# Side-chain swaps in a minibinder against a RidA family protein

Target, a RidA family protein from Gammaproteobacteria: MNIGRHQTNERTSQVVVYNNVAYLCGQVAANADADITEQTKTMLAKVDALLDSVGSDRTRLLSATIFLKTMDDFAAMNSVWEQWLSAGHAPARACVQAAMARPELLVEISVTAAC

Starting minibinder, 94 residues: SMEAALEDLIRAMREMVEELIRELGGLVDREEVEAMFERARDYAIDLYRRFDLEDPEDRAIVRAAFRAHRRNFQNNVDVARERGRARARSGAAQ

Modelled complex:
């Protein structure tokens, strides 16, 4: 029974793998000075890169929790999310409002996926 | 180069659409398929523009995102192909 830890520092691992499930560290935008649409796009590109690094992909998503600084951004975030998803492979999802670690961050996602 | 990677991705997605149209002709909605391609192309261009491609970490993210995007576009084309093949089997797609 192995736990794989990838891209690990003193505080976090970017991905933890156990029993063929990948647990991704929370991801935020690469460009936090951008609007919600752009932040969501770069955030999801980072999710893609982490999934790829452990042999997973968007067709293997299990759960996603999306945190929004304001629910005013719900429709714009969903527009990007729906275009990003693989058809027929939406995960179990929650979307909630939350205080963000930095004021410029508009969105964060926590993902699990099969691998 | 990352510019070449973007061009290769766009070309690959165009080729998938052309093959779909060649196989099924009028059994697919060409305007819908072209719109699907245009949205996918625009997404890839936006990623290319929004990351710092002089940063090797950003380059790696974008390359992986391009692979994921290519796979996802293939899935969308495969869905469209199956819909067209189902119409051919039923004789309903005239």
């Amino acid at each position: 029974m192995n736990i794989g830890r990838h891209q690990t520092n003193e505080r976090t691992s970017q991905v933890v793998v156990y029993n063929n499930v990948a647990y991704l560290c929370g991801q935020v935008a690469a460009n936090a000075d951008a609007d919600i649409t752009e932040q969501t796009k770069t955030m999801l590109a980072k999710v893609d890169a982490l999934l790829d690094s452990v042999g997973s992909d968007r067709t293997r998503l299990l759960s996603a929790t999306i945190f929004l600084k304001t629910m005013d951004d719900f429709a714009a975030m969903n527009s990007v999310w729906e275009q990003w998803l693989s058809a027929g492979h939406a995960p179990a999802r929650a979307c909630v409002q939350a205080a963000m670690a930095r004021p410029e961050l508009l969105v964060e996602i926590s993902v699990t996926a099969a691998c | 180069s990352m510019e070449a990677a973007l061009e290769d991705l766009i070309r690959a997605m165009r080729e998938m659409v052309e093959e779909l149209i060649r196989e099924l002709g009028g059994l697919v909605d060409r305007e819908e398929v072209e719109a699907m391609f245009e949205r996918a192309r625009d997404y890839a261009i936006d990623l290319y523009r929004r990351f710092d491609l002089e940063d090797p970490e950003d380059r790696a993210i974008v390359r992986a995102a391009f692979r994921a995007h290519r796979r996802n576009f293939q899935n969308n084309v495969d869905v469209a192909r199956e819909r067209g093949r189902a119409r051919a089997r039923s004789g309903a797609a005239q």

The site centres on a target helix where small Ala45 and Ala49 lie among charged residues, with Glu38 and Lys41 toward one end and Asp48 and Asp52 toward the other. Adjacent target loops supply Ala30, Arg58 and Ser86. The binder covers this surface with helices 2 and 3 and their connecting loop.

All structures and binding effects described here are computed predictions, not experimental findings. Each variant makes one swap in the incumbent, the best design so far, and is compared with it.

## Binder helices 2 and 3 and their connecting loop

F51P, in the connecting loop, ranks about level with the starting design, which remains the incumbent. Phenylalanine rests against target Ala30, Thr42 and Ala45, whereas proline makes no lasting contact. Gains elsewhere, including binder Tyr43 meeting target Val80 and Gln83, may offset the loss.

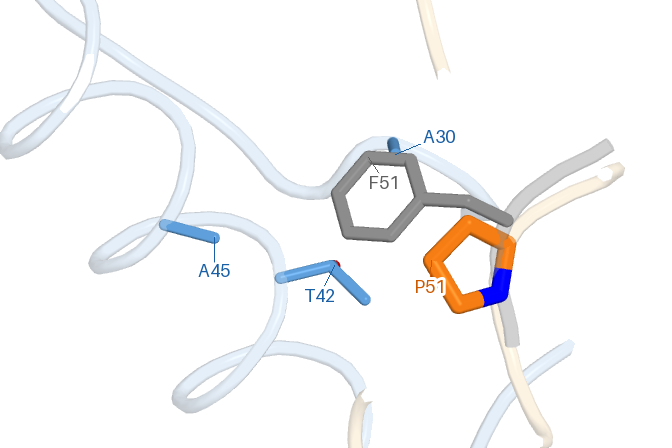
F51P is shown with the old side chain in gray, the new one in orange, and target Ala30, Thr42 and Ala45 in blue. In every panel, a dashed line is a polar contact in that particular model; the description keeps to bonds found in a majority of the models.

With A64E in helix 3, the design ranks far worse. Alanine fits against target Ala49 and Asp52, but the glutamate variant cannot be placed reliably. A larger, negative side chain beside Asp52 probably brings both crowding and repulsion.

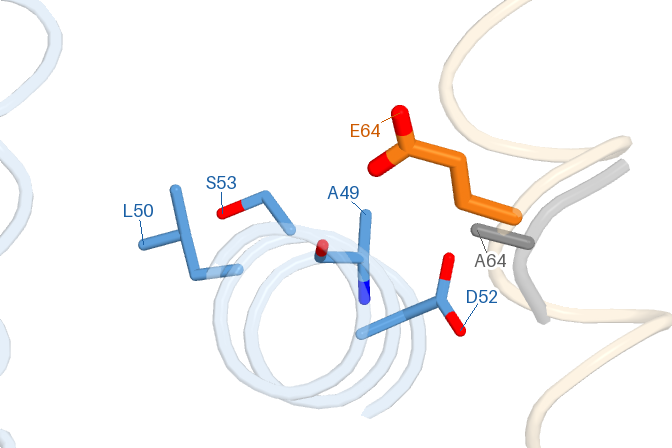
A64E is shown with target Ala49, Leu50, Asp52 and Ser53.

R41K, in helix 2, leaves the modelled interaction essentially unchanged and is not retained. Both side chains are positive, and neither engages the target steadily.

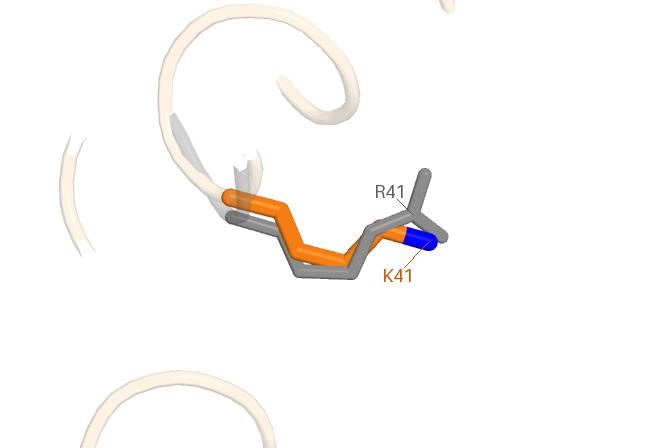
R41K is shown, with no target residue near enough to draw.

The helix 2 swap L47K ranks far worse. Leucine covers target Ala45, while lysine yields no dependable binding geometry, plausibly because burying a charge over a methyl group, near target Lys41, is costly.

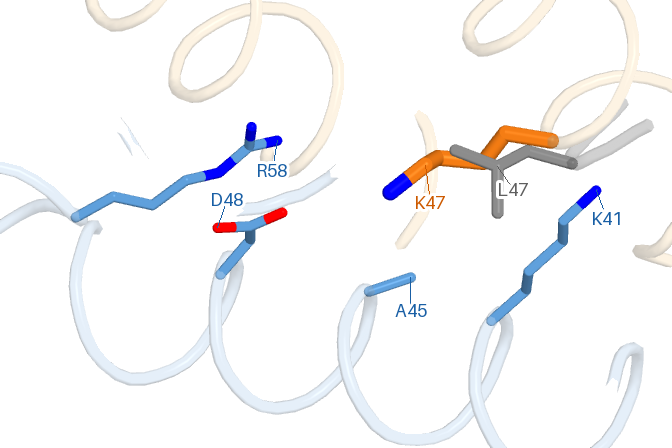
L47K appears with target Lys41, Ala45, Asp48 and Arg58.

H69W, in helix 3, drops the ranking sharply. Histidine only grazes target Arg58, and with tryptophan the arrangement of the complex becomes uncertain. The larger ring may not fit, although so light a contact explains little.

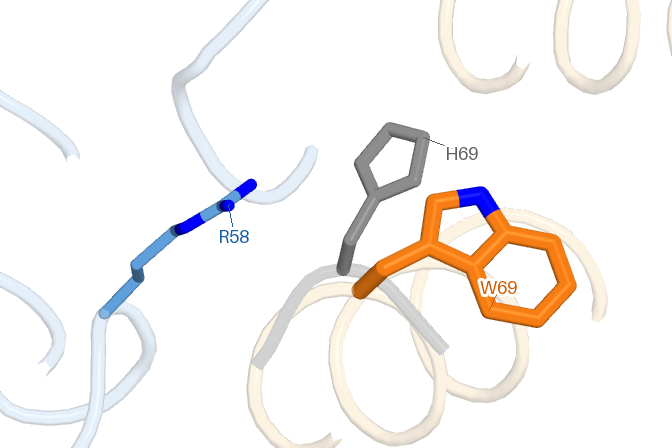
H69W is drawn beside target Arg58.

Further along helix 3, N72L also ranks far below the incumbent. Asparagine lies against target Arg58 and Ser86 and hydrogen-bonds to the serine. Leucine cannot form that bond, which may be why no convincing complex emerges.

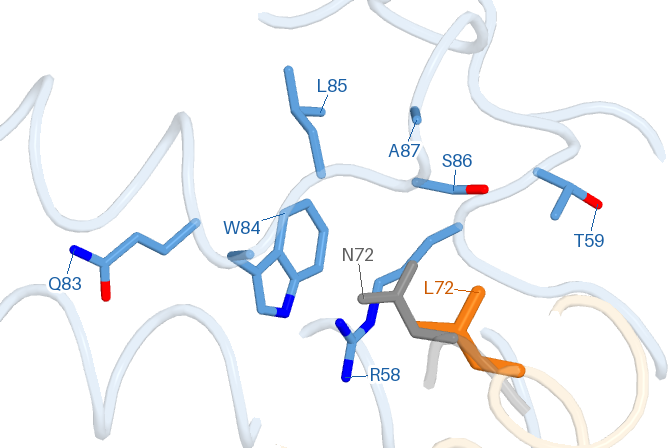
N72L is shown among target residues including Arg58, Leu85, Ser86 and Ala87.

A68Q, in helix 3, makes the modelled interaction much stronger, and this variant becomes the incumbent. Alanine reaches only target Asp48. Glutamine keeps that contact, extends to target Asp52 and Asp57, and hydrogen-bonds to Asp52 and the backbone of target Ser56. Its neutral amide seems well suited to this acidic patch, offering hydrogen bonds without repulsion.

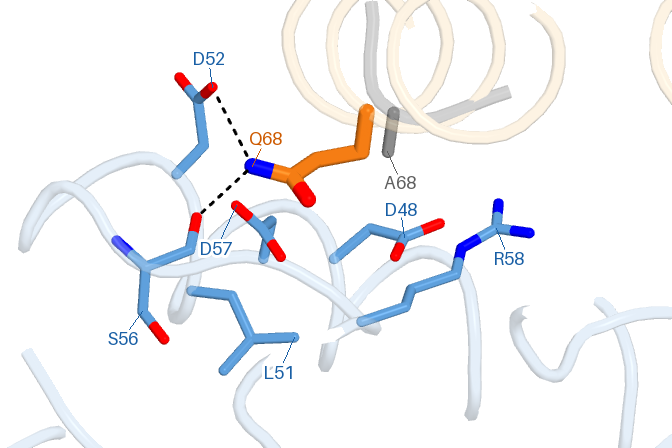
A68Q is shown with nearby target residues, including Asp48, Asp52, Ser56 and Asp57.

## Around target Lys41 and Asp52

The charge reversal D46K, in helix 2, ranks about the same and is not carried forward. A salt bridge to target Lys41 gives way to two neighbouring positive charges. New contacts from binder Tyr43 to target Val80 and Gln83 may compensate.

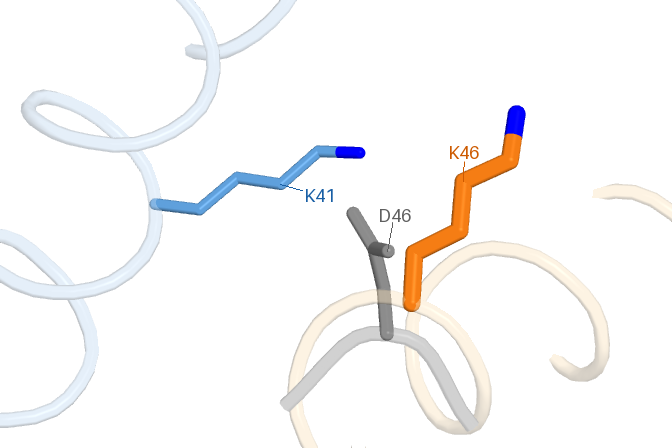
D46K is drawn beside target Lys41.

The modelled interaction gets weaker with R67M in helix 3. Arginine forms a salt bridge with target Asp52, which methionine merely brushes. The lost charge pairing is the likely cause.

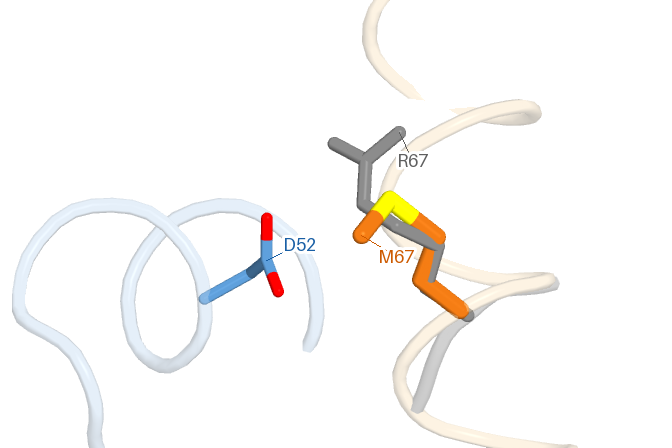
R67M is drawn beside target Asp52.

A64H, a turn earlier in the same helix, ranks worse. Histidine preserves the contacts with target Ala49 and Asp52 and adds a hydrogen bond to Asp52, so the contacts do not explain the decline. Together with A64E, it suggests that this position has little spare room.

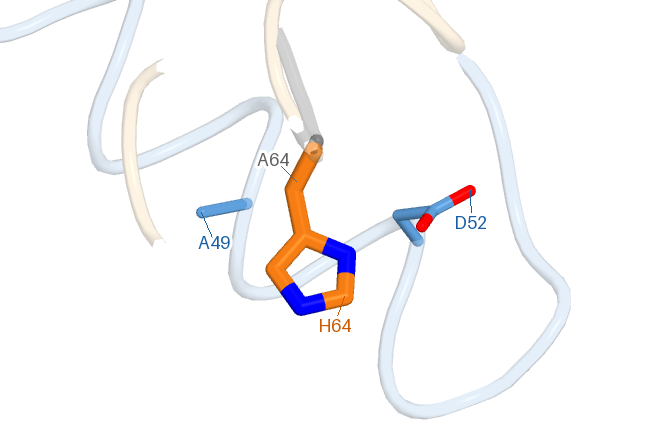
A64H appears with target Ala49 and Asp52.

## Binder helix 2 and the adjoining loop

Y48L, in helix 2, ranks better and joins A68Q in the incumbent. Neither tyrosine nor leucine has a stable target contact. Elsewhere, binder Tyr43 gains contact with target Gln83, and binder His69 loses a hydrogen bond to target Arg58. The benefit may be indirect, perhaps through the binder's internal packing.

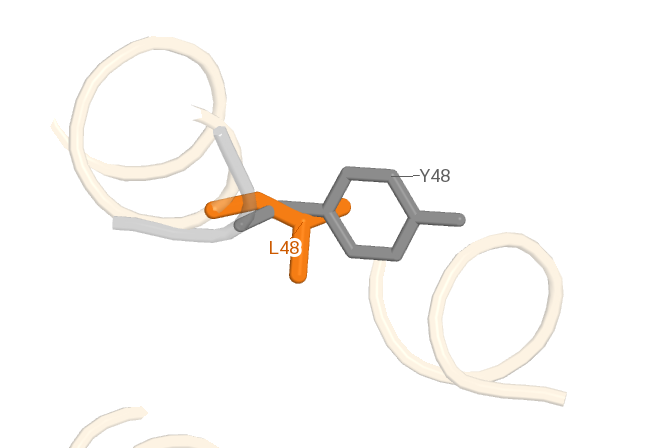
Y48L is shown, with no target residue within drawing range.

Near the end of helix 2, R50I strengthens the modelled interaction and is also kept. Arginine forms a salt bridge with target Glu38, whereas isoleucine nestles against Glu38, Lys41 and Thr42. Broader packing on the carbon portions of these target side chains apparently outweighs losing both the bridge and the contact between binder Leu47 and target Ala45.

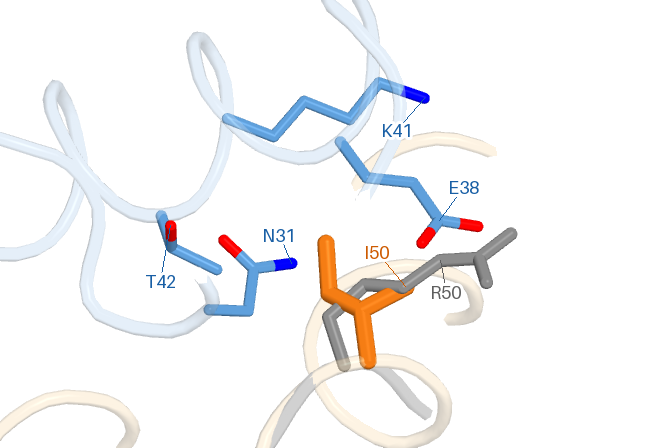
R50I is shown with target Asn31, Glu38, Lys41 and Thr42.

The loop swap F51Y ranks far worse than this new incumbent. Phenylalanine sits on target Ala30, Thr42 and Ala45, but the tyrosine variant has no trustworthy placement. Since proline is tolerated in the starting design, a crowded or buried hydroxyl is a likelier cause than lost ring contacts.

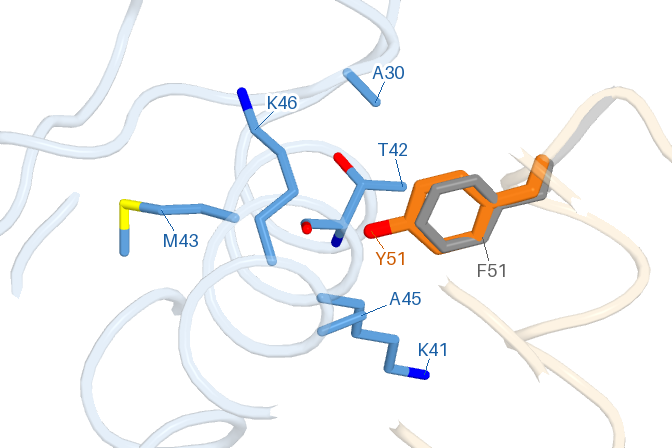
F51Y is overlaid on the incumbent's pose, with target residues including Ala30, Thr42 and Ala45.

Y43F, in helix 2, likewise ranks much worse. Tyrosine contacts target Lys41, Val80 and Gln83, and without its hydroxyl the binding mode is unresolved. That group may suit these partly polar surroundings, but no identified hydrogen bond accounts for so large an effect.

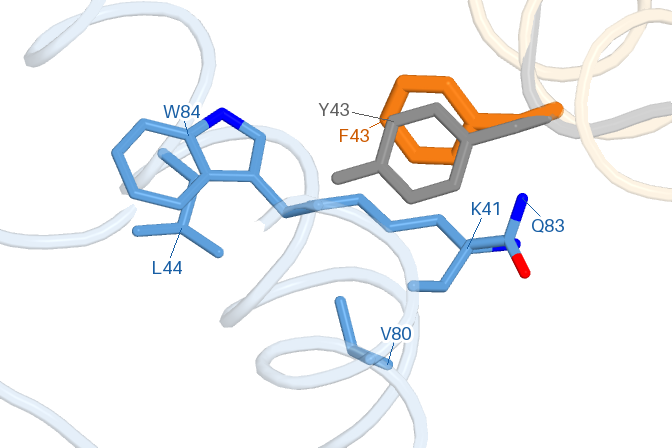
Y43F is overlaid on the incumbent's pose, with target residues including Lys41, Val80 and Gln83.

## The charged ends of the target helix

Q68S, in helix 3, weakens the modelled interaction. Serine hydrogen-bonds to target Asp48 but gives up glutamine's contacts with target Asp52, Ser56 and Asp57. Binder His69 gains a hydrogen bond to target Arg58, and binder Arg71 a salt bridge to target Asp52, yet these seem not to make up for the shorter reach.

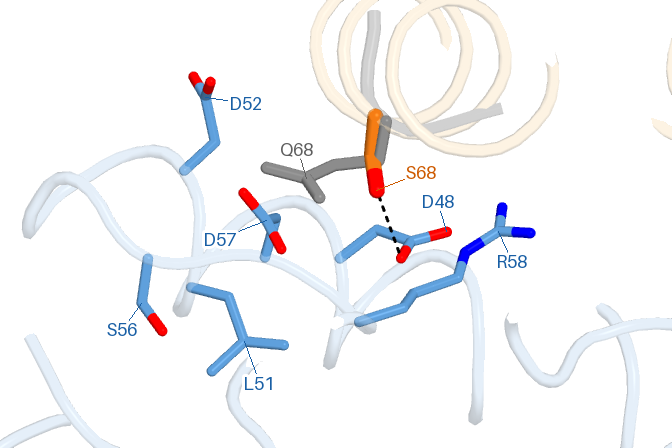
Q68S appears with target residues including Asp48, Asp52, Ser56 and Asp57.

In helix 2, D46Q ranks worse. Glutamine still touches target Lys41 but forms no salt bridge. Binder Tyr43 also loses target Val80 and Gln83, and binder Leu47 loses target Lys41. Because D46K removes the bridge without penalty in an earlier incumbent, the lost packing or the changed background may matter more than charge alone.

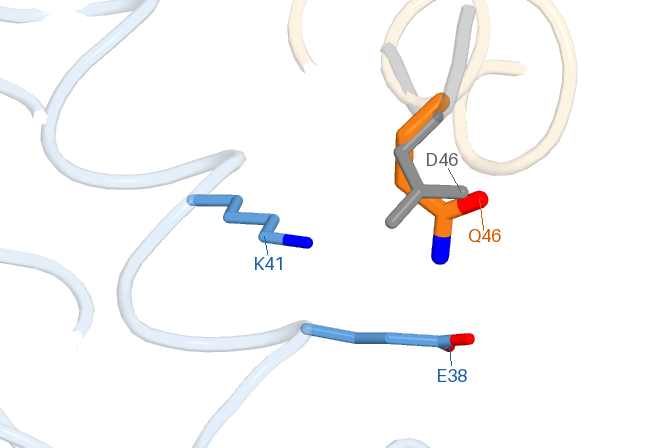
D46Q is drawn with target Glu38 and Lys41.

I50M, also in helix 2, makes no appreciable difference to the ranking, so isoleucine stays. Methionine covers the same target residues, Glu38, Lys41 and Thr42, while contacts elsewhere are both gained and lost. Either hydrophobic shape appears to serve.

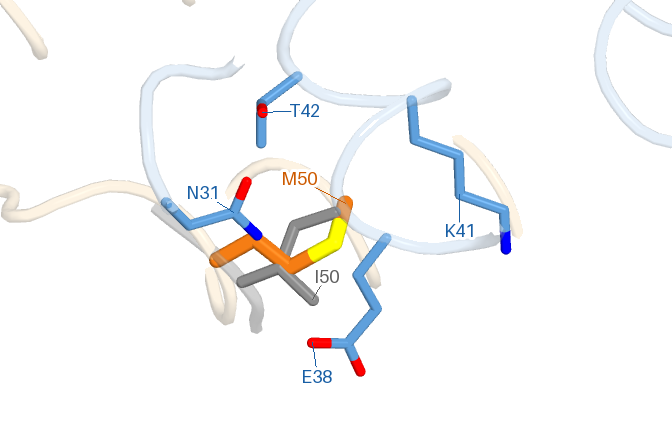
I50M is shown with target Asn31, Glu38, Lys41 and Thr42.

## The whole interface

The best design carries A68Q, Y48L and R50I. It ranks far better than the start, and its interface is predicted with confidence.

Final sequence: SMEAALEDLIRAMREMVEELIRELGGLVDREEVEAMFERARDYAIDLLRIFDLEDPEDRAIVRAAFRQHRRNFQNNVDVARERGRARARSGAAQ

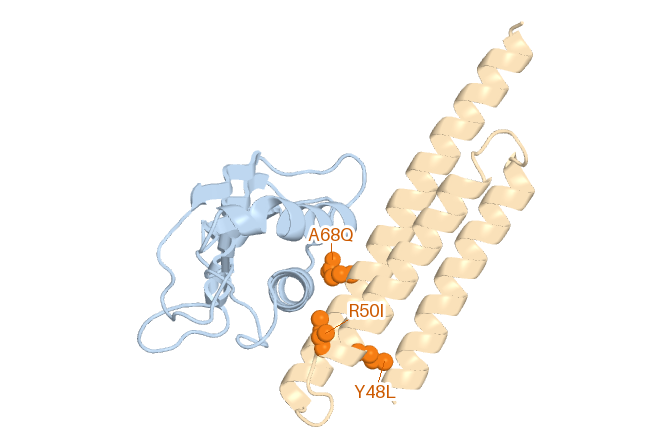
The final complex is shown with the target in pale blue, the binder in pale orange, and the A68Q, Y48L and R50I side chains as orange spheres.

On binder helix 3, the predictions favor polar side chains that reach the target's acidic patch and loops. Gln68 spans target Asp48, Asp52 and the Ser56 backbone, Arg67 pairs with target Asp52, and Asn72 hydrogen-bonds to target Ser86. Binder position 64 does best as a small alanine.

On helix 2 and the connecting loop, they favor hydrophobic packing against the target helix, with Leu47, isoleucine or methionine at 50, and Phe51, although proline is tolerated there in the starting design. Binder Tyr43 is preferred with its hydroxyl, and leucine outranks tyrosine at 48 without steadily touching the target. Binder Asp46 pairs with target Lys41, though the evidence that its charge matters is mixed.

The predictions argue against glutamate or histidine at binder position 64, lysine at 47, tryptophan at 69 and tyrosine at 51. They also disfavor shortening Gln68 and replacing the polar groups at 67 or 72 with nonpolar ones.